Engineer: The surface our antibody Fv covers on bacterial chorismate mutase is mostly the loops and short helical stretches near the C-terminus, plus a neighbouring loop and a little strand surface.

The target sequence is: MAALRGATTLDADTREQVLDRTTELLRELLGRNGLTSSDVVSLLFTATDDVRSEFPAAAVRAAGIADVPMLCARELAIQGGSGIPLCVRVMAHVTTDRPRQELRHPYLRGASQLRSDLPE

The starting design is: VH: QVQLVQSGAEVKKPGSSVKVSCKASGGTSSNYAINWVRQAPGQGLEWMGGINPTTGTTNYAQKFQGRVTITADKSTSTAYMELSSLRSEDTAVYYCARHEYSFDGERAGMGVWGQGTTVTVSS VL: QSVLTQPPSASGTPGQRVTISCSGSSSKINIYLFNWYQQLPGTAPKLLIYLNNKRYSGVPDRFSGSKSGTSASLAISGLQSEDEADYYCAARDAYLRENVFGGGIKLTVL

The predicted pose of the binder on its target:
């Protein structure tokens, strides 16, 4: 079992963007790691306080993945305003044979600024 | 504490290549990206690219794409930057630097820097 | 051209508070997370501030960072002669997917 992380941003807080951008993130998370929905054990989503129009987890149900345990939570508001706006993050626990160092953790769109080291 | 020690100064002719090394010693250095940043005389800092030494994944600034190659040797904890087709404007100090780990698991900034390697390109 | 814009110079006198600015906005991308580096003459850069306002280990508390929208500021209180250096803001340009530095600002202590 392994853990995957990823993040993306919205341009505006709308139901459509929450669903579309979270779906994009999930596809990249699984696709880059050679995984399917059957490999997913659990999903944890977080969103910044300015994301209020929809649950990110709704993107999983819209994709037909209804038997995976999921949770949505608020991203912690760090003192000094260090976060980025309109940010959705995911942590996935998956079954995989890949060693930890070969796992991919996509940070998409504006969230790539959280990973100043290298793009995924 | 991690230290980054770079290879010595180089004098090169236009059209040739240079390969600068950056050896990490002390502390825990695995899983952190190594970046290359250069500074021409009297000029600002310029990011060239970086490597994740664990996966070998590289990222290059578009300005240097096609001329720069960054590699790493995990067995020696050493990263390398090779710049080809050298021109006089490539005369600069070349630094390697390592990103630090932030509290929340995000990469924060370049907290550990090598001493710099002066590369002079002249006919 | 870097997405990060800094004035070319600033000055202050010992004991004063000086503020150095950086703007991180373009038609392609807005920057919300800034780092700050100090470079003393003839030396490698040194990380001062990361994630907008967090001081790196060993950095005196007279250095502070802040952000408003896509503009970042580095403040130096109780200015000392050894603070005379070049200062760079830095960020990840998410559009280009590159790390970028501002042009740097030379701080002179008079």
């Amino acid at each position: 079992m392994a853990a995957l992380r990823g993040a993306t941003t919205l341009d505006a807080d709308t139901r459509e963007q929450v669903l579309d951008r979270t779906t994009e993130l999930l596809r990249e998370l699984l696709g880059r790691n050679g995984l399917t929905s059957s490999d997913v054990v659990s999903l944890l989503f977080t969103a910044t306080d300015d994301v209020r129009s929809e649950f990110p987890a709704a993107a999983v149900r819209a994709a037909g993945i209804a038997d995976v345990p999921m949770l949505c939570a608020r991203e912690l508001a760090i003192q000094g305003g260090s976060g980025i706006p309109l940010c959705v993050r995911v942590m996935a626990h998956v079954t995989t044979d890949r060693p930890r160092q070969e796992l991919r953790h996509p940070y998409l769109r504006g969230a790539s600024q959280l990973r100043s080291d290298l793009p995924e | 504490q991690v230290q980054l020690v770079q290879s010595g100064a180089e004098v090169k002719k236009p059209g040739s290549s240079v390969k600068v090394s950056c050896k990490a010693s002390g502390g825990t250095s695995s899983n952190y990206a190594i970046n290359w940043v250069r500074q021409a005389p009297g000029q600002g800092l310029e990011w060239m690219g970086g490597i994740n030494p664990t996966t070998g994944t590289t990222n290059y600034a578009q300005k240097f794409q096609g001329r720069v190659t960054i590699t790493a040797d995990k067995s020696t904890s050493t990263a390398y930057m090779e710049l080809s087709s050298l021109r006089s404007e490539d005369t600069a100090v070349y630094y390697c630097a390592r990103h630090e780990y932030s509290f929340d698991g995000e990469r924060a900034g370049m907290g550990v820097w090598g001493q710099g390697t002066t590369v002079t390109v002249s006919s | 051209q870097s997405v990060l814009t800094q004035p070319p110079s600033a000055s202050g006198t010992p004991g004063q508070r000086v503020t150095i600015s950086c703007s991180g906005s373009s038609s392609k991308i807005n920057i919300y997370l800034f780092n700050w580096y100090q470079q003393l003459p003839g030396t490698a850069p040194k990380l001062l501030i990361y994630l907008n306002n967090k001081r790196y280990s060993g950095v005196p508390d007279r250095f502070s960072g802040s952000k408003s929208g896509t503009s970042a500021s580095l403040a130096i209180s109780g200015l000392q002669s050894e603070d005379e250096a070049d200062y760079y803001c830095a960020a990840r340009d998410a559009y280009l997917r590159e790390n970028v530095f501002g042009g740097g600002i030379k701080l002179t202590v008079l």

Analyst: Every structure and effect here comes from comparing computed models, with nothing measured. Binder residues carry VH or VL, and the rest are the target's. Numbering is sequential along each chain, not by an antibody scheme.

Engineer: VH T57, in CDR-H2, only grazes P119. Is the VH T57R mutant a poorer binder than the start?

Analyst: No, it is predicted to bind better and becomes the running best. The arginine lies against R104, while VL R92 loses contact with S112. Longer reach may help, but the neighbouring positive charges leave the gain poorly explained.

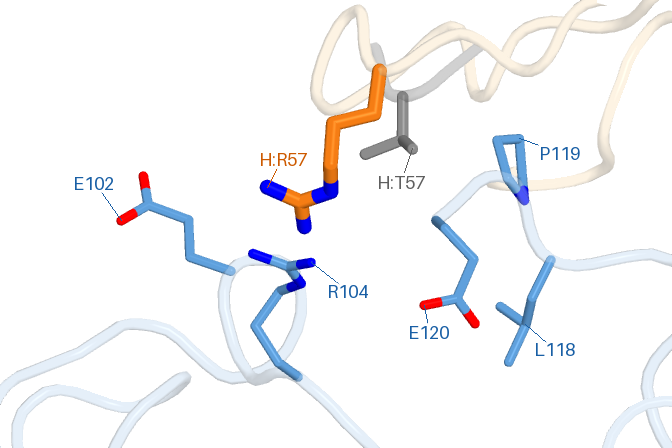
VH T57R near R104, P119 and E120, with the old side chain gray, the new one orange and target residues blue. Only one of the repeated predictions is pictured each time, with dashes for its possible hydrogen bonds; only those that persist from model to model count as bonds in the text.

Engineer: VH T55, in the same loop, brushes Q101. Classify the effect of VH T55S on binding as increased, decreased or unchanged.

Analyst: Essentially unchanged in the prediction, so threonine stays. Serine meets Q101 just as lightly, suggesting that the methyl group contributes little.

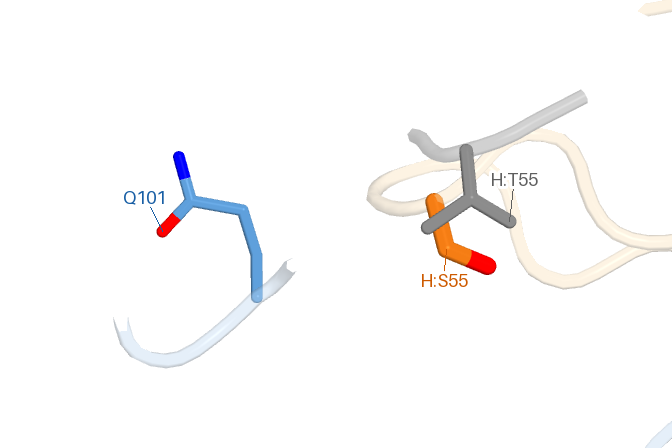
VH T55S beside target Q101.

Engineer: VL R92, in CDR-L3, rests against Q113 and S116. Does VL R92T improve recognition of the target?

Analyst: No, predicted recognition worsens sharply, and arginine stays. The mutant cannot be placed reliably on the target. A short, branched threonine probably cannot cover the same surface.

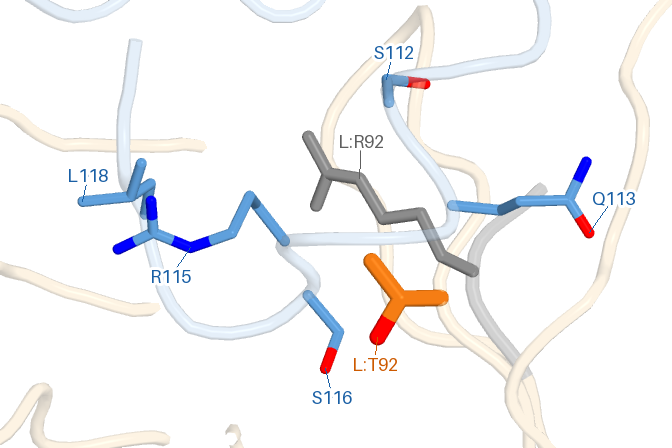
VL R92T laid onto the earlier design's pose, with target S112, Q113, R115 and S116.

Engineer: In CDR-L1, VL Y32 contacts I84 and P85, and its backbone hydrogen-bonds to Q113. VL L33 sits among S82, I84, Q113 and L114. How does VL Y32H + VL L33Y affect the bound state?

Analyst: The modelled bound state is greatly destabilised, so neither is kept. No dependable arrangement emerges. Histidine may offer too little nonpolar surface, or tyrosine may crowd the leucine's site, but their effects cannot be separated.

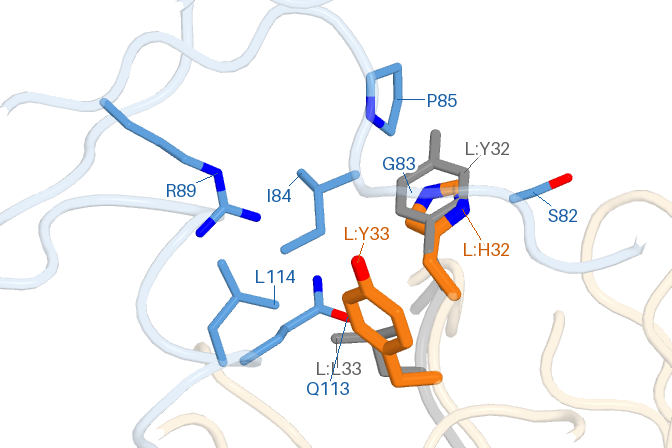
VL Y32H + VL L33Y with target S82, I84, P85, Q113 and L114.

Engineer: VL N30, also in CDR-L1, scarcely reaches Q113. I need a binder at least as good as the running best. Does VL N30K clear that bar?

Analyst: Yes, it is predicted to surpass it, and lysine is carried forward. Its backbone now hydrogen-bonds to Q113. The side chain may therefore act indirectly, favouring a loop shape that presents the main chain to the target.

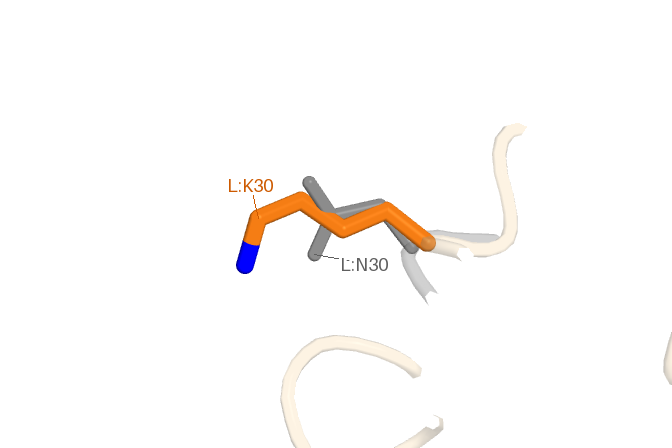
Close-up of VL N30K.

Engineer: VH G109, in CDR-H3, has no consistent contact with the target. Is VH G109F a poorer binder than the running best?

Analyst: No, it is a better binder in the models, and is kept. Phenylalanine only skims S116, but VH Y101 gains a hydrogen bond to D117, and the VH G105 backbone gains one to R5. VH R57 shifts its packing from E120 to P119, while VH N52 loses its packing against P119 and VH R107 against D117. Replacing a flexible glycine plausibly settles the loop in a useful shape.

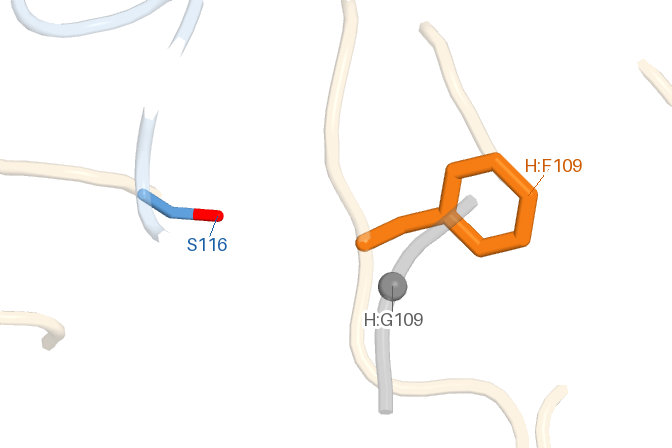
VH G109F beside target S116.

Engineer: VL N53, in CDR-L2, hydrogen-bonds to the G80 backbone. Is binding increased, decreased or unchanged with VL N53L?

Analyst: Predicted binding is about unchanged, so asparagine remains. Leucine leans on G80 instead. Elsewhere, VH E106 trades its backbone bond to R115 for packing, VH R107 bonds to L114 backbone to backbone, and VL R92 bonds to S112. These gains and losses may cancel.

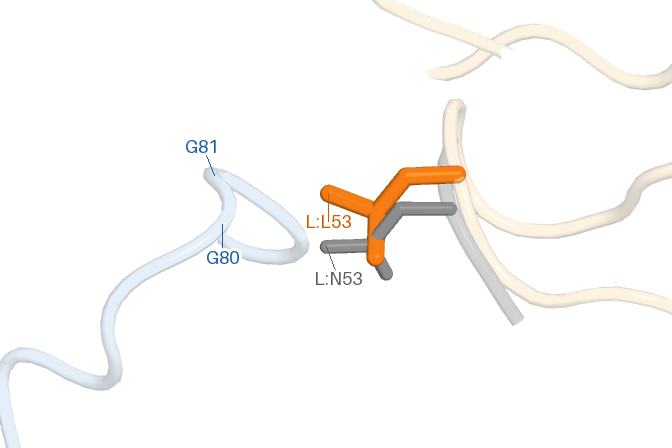
VL N53L beside target G80 and G81.

Engineer: VH T55 still just brushes Q101. Does VH T55S improve recognition in the present running best?

Analyst: No, computed recognition is again about the same, and threonine stays. Serine keeps the same faint contact, apparently too peripheral to matter.

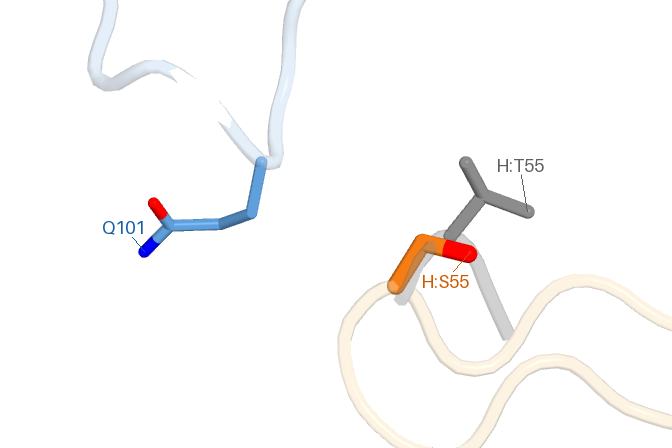
VH T55S with target Q101.

Engineer: VH R57 now lies against P119 and forms a salt bridge with E120, though it remains near the positive R104. How would you characterise the impact of VH R57Y on the bound state?

Analyst: It is strongly destabilised in the prediction, so arginine is retained. Tyrosine keeps the P119 contact, and VL R97 takes up a salt bridge with E120 but loses its bond to that residue's backbone. VH N59 leaves P119, and VL R92 loses its bond to the L118 backbone. Arginine may help position the target's tail in a way that bulk alone cannot.

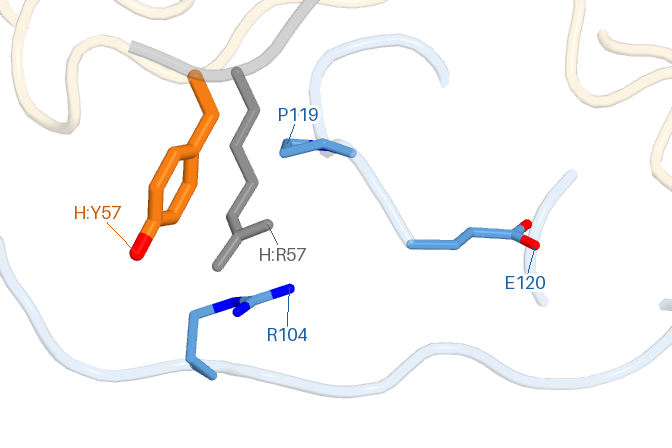
VH R57Y with target R104, P119 and E120.

Engineer: In CDR-H2, VH T54 rests on Q101, which VH T55 grazes. Is VH T54N + VH T55S at least as good as the running best?

Analyst: Yes, it is expected to roughly match it, so the running best stands. Both Q101 contacts persist, and VL R97 adds a hydrogen bond to the backbone of target Y107. This edge seems tolerant of small polar side chains.

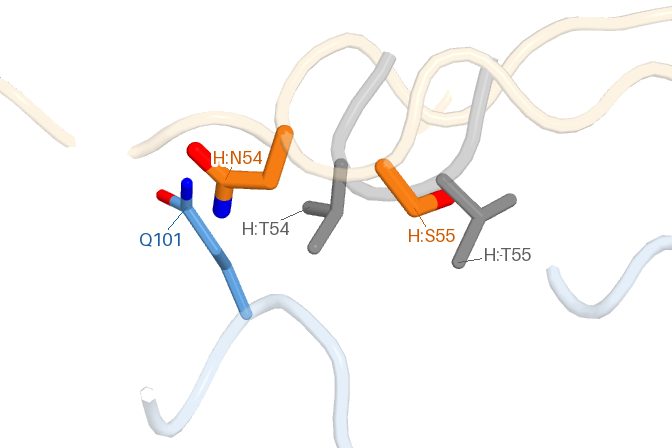
VH T54N + VH T55S beside target Q101.

Engineer: VH A33, in CDR-H1, touches D117. VH R107, in CDR-H3, forms a salt bridge with E75, hydrogen-bonds to the side chain and backbone of S82, contacts L114 and sits near the positive R89. Is VH A33R + VH R107Y a poorer binder?

Analyst: No, it is predicted to be better, and both are carried forward. VH R33 keeps the D117 contact and bonds to its backbone. VH Y107 retains only the L114 contact. VH E106 gains a salt bridge with R5 but loses its backbone bond to R115, and VL L33 leaves S82. The added bond or reduced repulsion near R89 could be responsible, but neither substitution is tested alone.

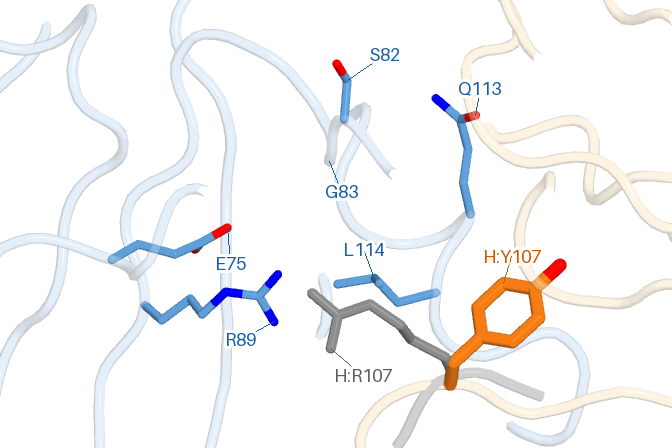
VH R107Y with target E75, S82, R89 and L114.

Engineer: VL K30 bonds to Q113 through its own backbone. Classify the effect of VL K30L on binding.

Analyst: Greatly decreased, by prediction, so lysine stays. The mutant has no trustworthy placement to inspect. Leucine has the same backbone groups, so lysine's charge or flexibility presumably matters, though the contacts do not show how.

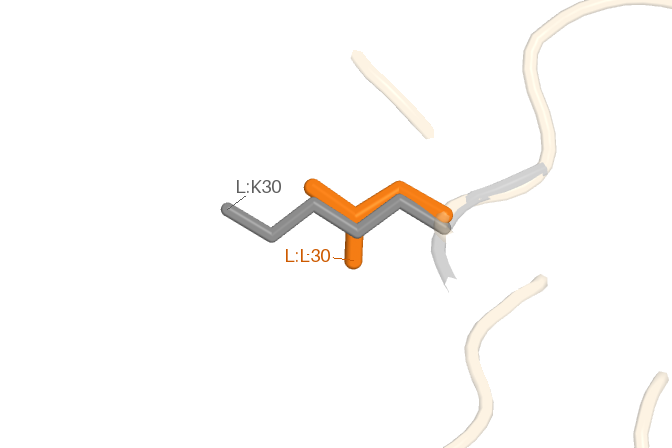
Close-up of VL K30L.

Engineer: VL Y32 lies against P85, with its backbone bonded to Q113. Does VL Y32A confer improved recognition?

Analyst: No, modelled recognition is far worse, and tyrosine is kept. Alanine preserves the backbone bond but touches I84 instead of P85. VH E106 loses its packing against R5, while VL N53 and VL R92 gain bonds to the backbones of Q79 and S112, respectively. Aromatic rings pack well against proline, so losing that pairing is the likely cost.

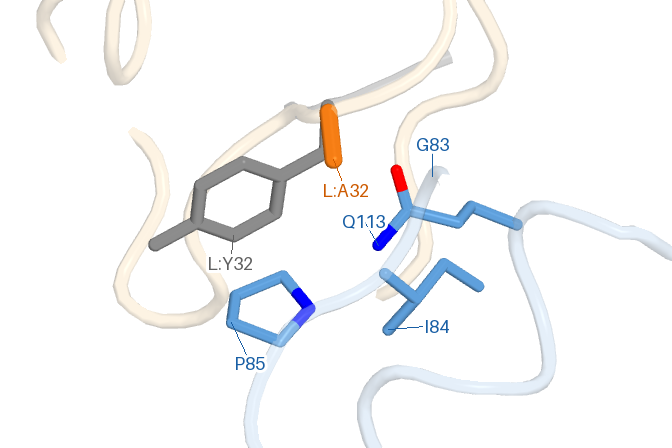
VL Y32A with target I84, P85 and Q113.

Engineer: In CDR-H3, VH Y101 contacts and hydrogen-bonds to D117. VH A108 also touches D117, and its backbone bonds to S116 and the L114 backbone. What does VH Y101E + VH A108Y do to the bound state?

Analyst: The computed bound state is severely destabilised, and both are dropped. The mutant's position on the target is uncertain. Glutamate may repel D117, and tyrosine may not fit where the backbones meet so closely. Either or both could be responsible.

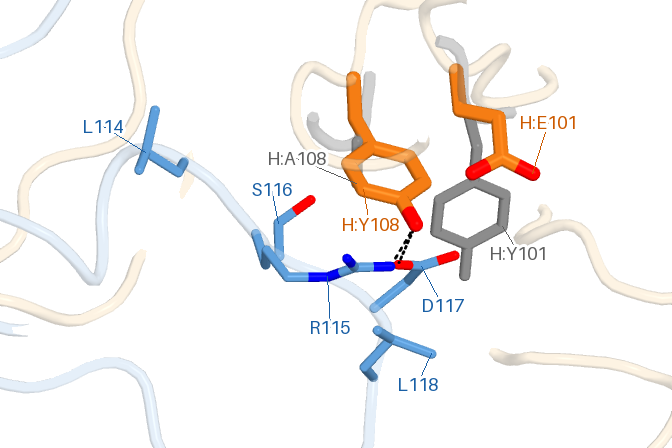
VH Y101E + VH A108Y with target L114, S116 and D117.

Engineer: VL R92 rests against Q113 and S116 and bonds to the L118 backbone. I need to at least equal the running best. Does VL R92F clear that bar?

Analyst: Yes, it about matches it in predicted binding, without displacing it. Phenylalanine covers S112, Q113 and S116. Hydrogen bonds from VH R33 to D117, and from VH A108 and VL N99 to S116, disappear. In exchange, VH R33 meets P119, and VH G105 and VH A108 engage R115. Since threonine fares so badly here, size probably matters more than charge.

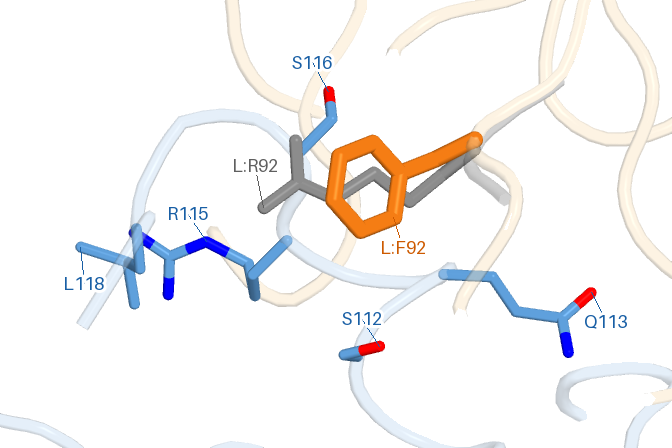
VL R92F with target S112, Q113, S116 and L118.

Engineer: Which design ranks highest overall?

Analyst: The one carrying VH A33R + VH T57R + VH R107Y + VH G109F + VL N30K. It is predicted to bind far better than the start, with a confidently modelled interface.

Its sequence is: VH: QVQLVQSGAEVKKPGSSVKVSCKASGGTSSNYRINWVRQAPGQGLEWMGGINPTTGRTNYAQKFQGRVTITADKSTSTAYMELSSLRSEDTAVYYCARHEYSFDGEYAFMGVWGQGTTVTVSS VL: QSVLTQPPSASGTPGQRVTISCSGSSSKIKIYLFNWYQQLPGTAPKLLIYLNNKRYSGVPDRFSGSKSGTSASLAISGLQSEDEADYYCAARDAYLRENVFGGGIKLTVL

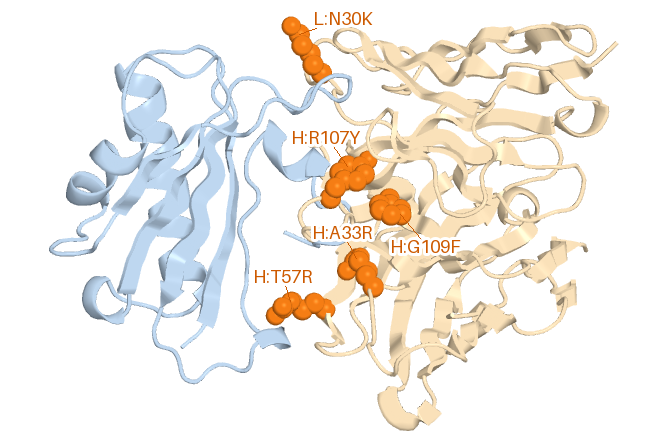
The whole final complex, with the target pale blue, the binder pale orange and side chains that differ from the start as orange spheres.

Engineer: What does this target want from a binder?

Analyst: The predictions favour a close, hydrogen-bonded fit along Q113 to D117, involving VH H99, VH Y101, a small VH A108 and VL N99, with the acidic VH E106 facing R5 and R89. Those roles rest mainly on modelled contacts. The comparisons favour arginine at VH 57, lysine at VL 30, phenylalanine over glycine at VH 109, and VH R33 together with VH Y107. They also favour tyrosine at VL 32 against P85 and a large side chain, arginine or phenylalanine, at VL 92. VH 54, VH 55 and VL 53 tolerate the substitutions tried.

They argue against shrinking VL 32 or VL 92, and against leucine at VL 30 or tyrosine at VH 57. VL Y32H + VL L33Y and VH Y101E + VH A108Y are disfavoured as pairs, which suggests caution about crowding snug sites or placing an acid beside D117.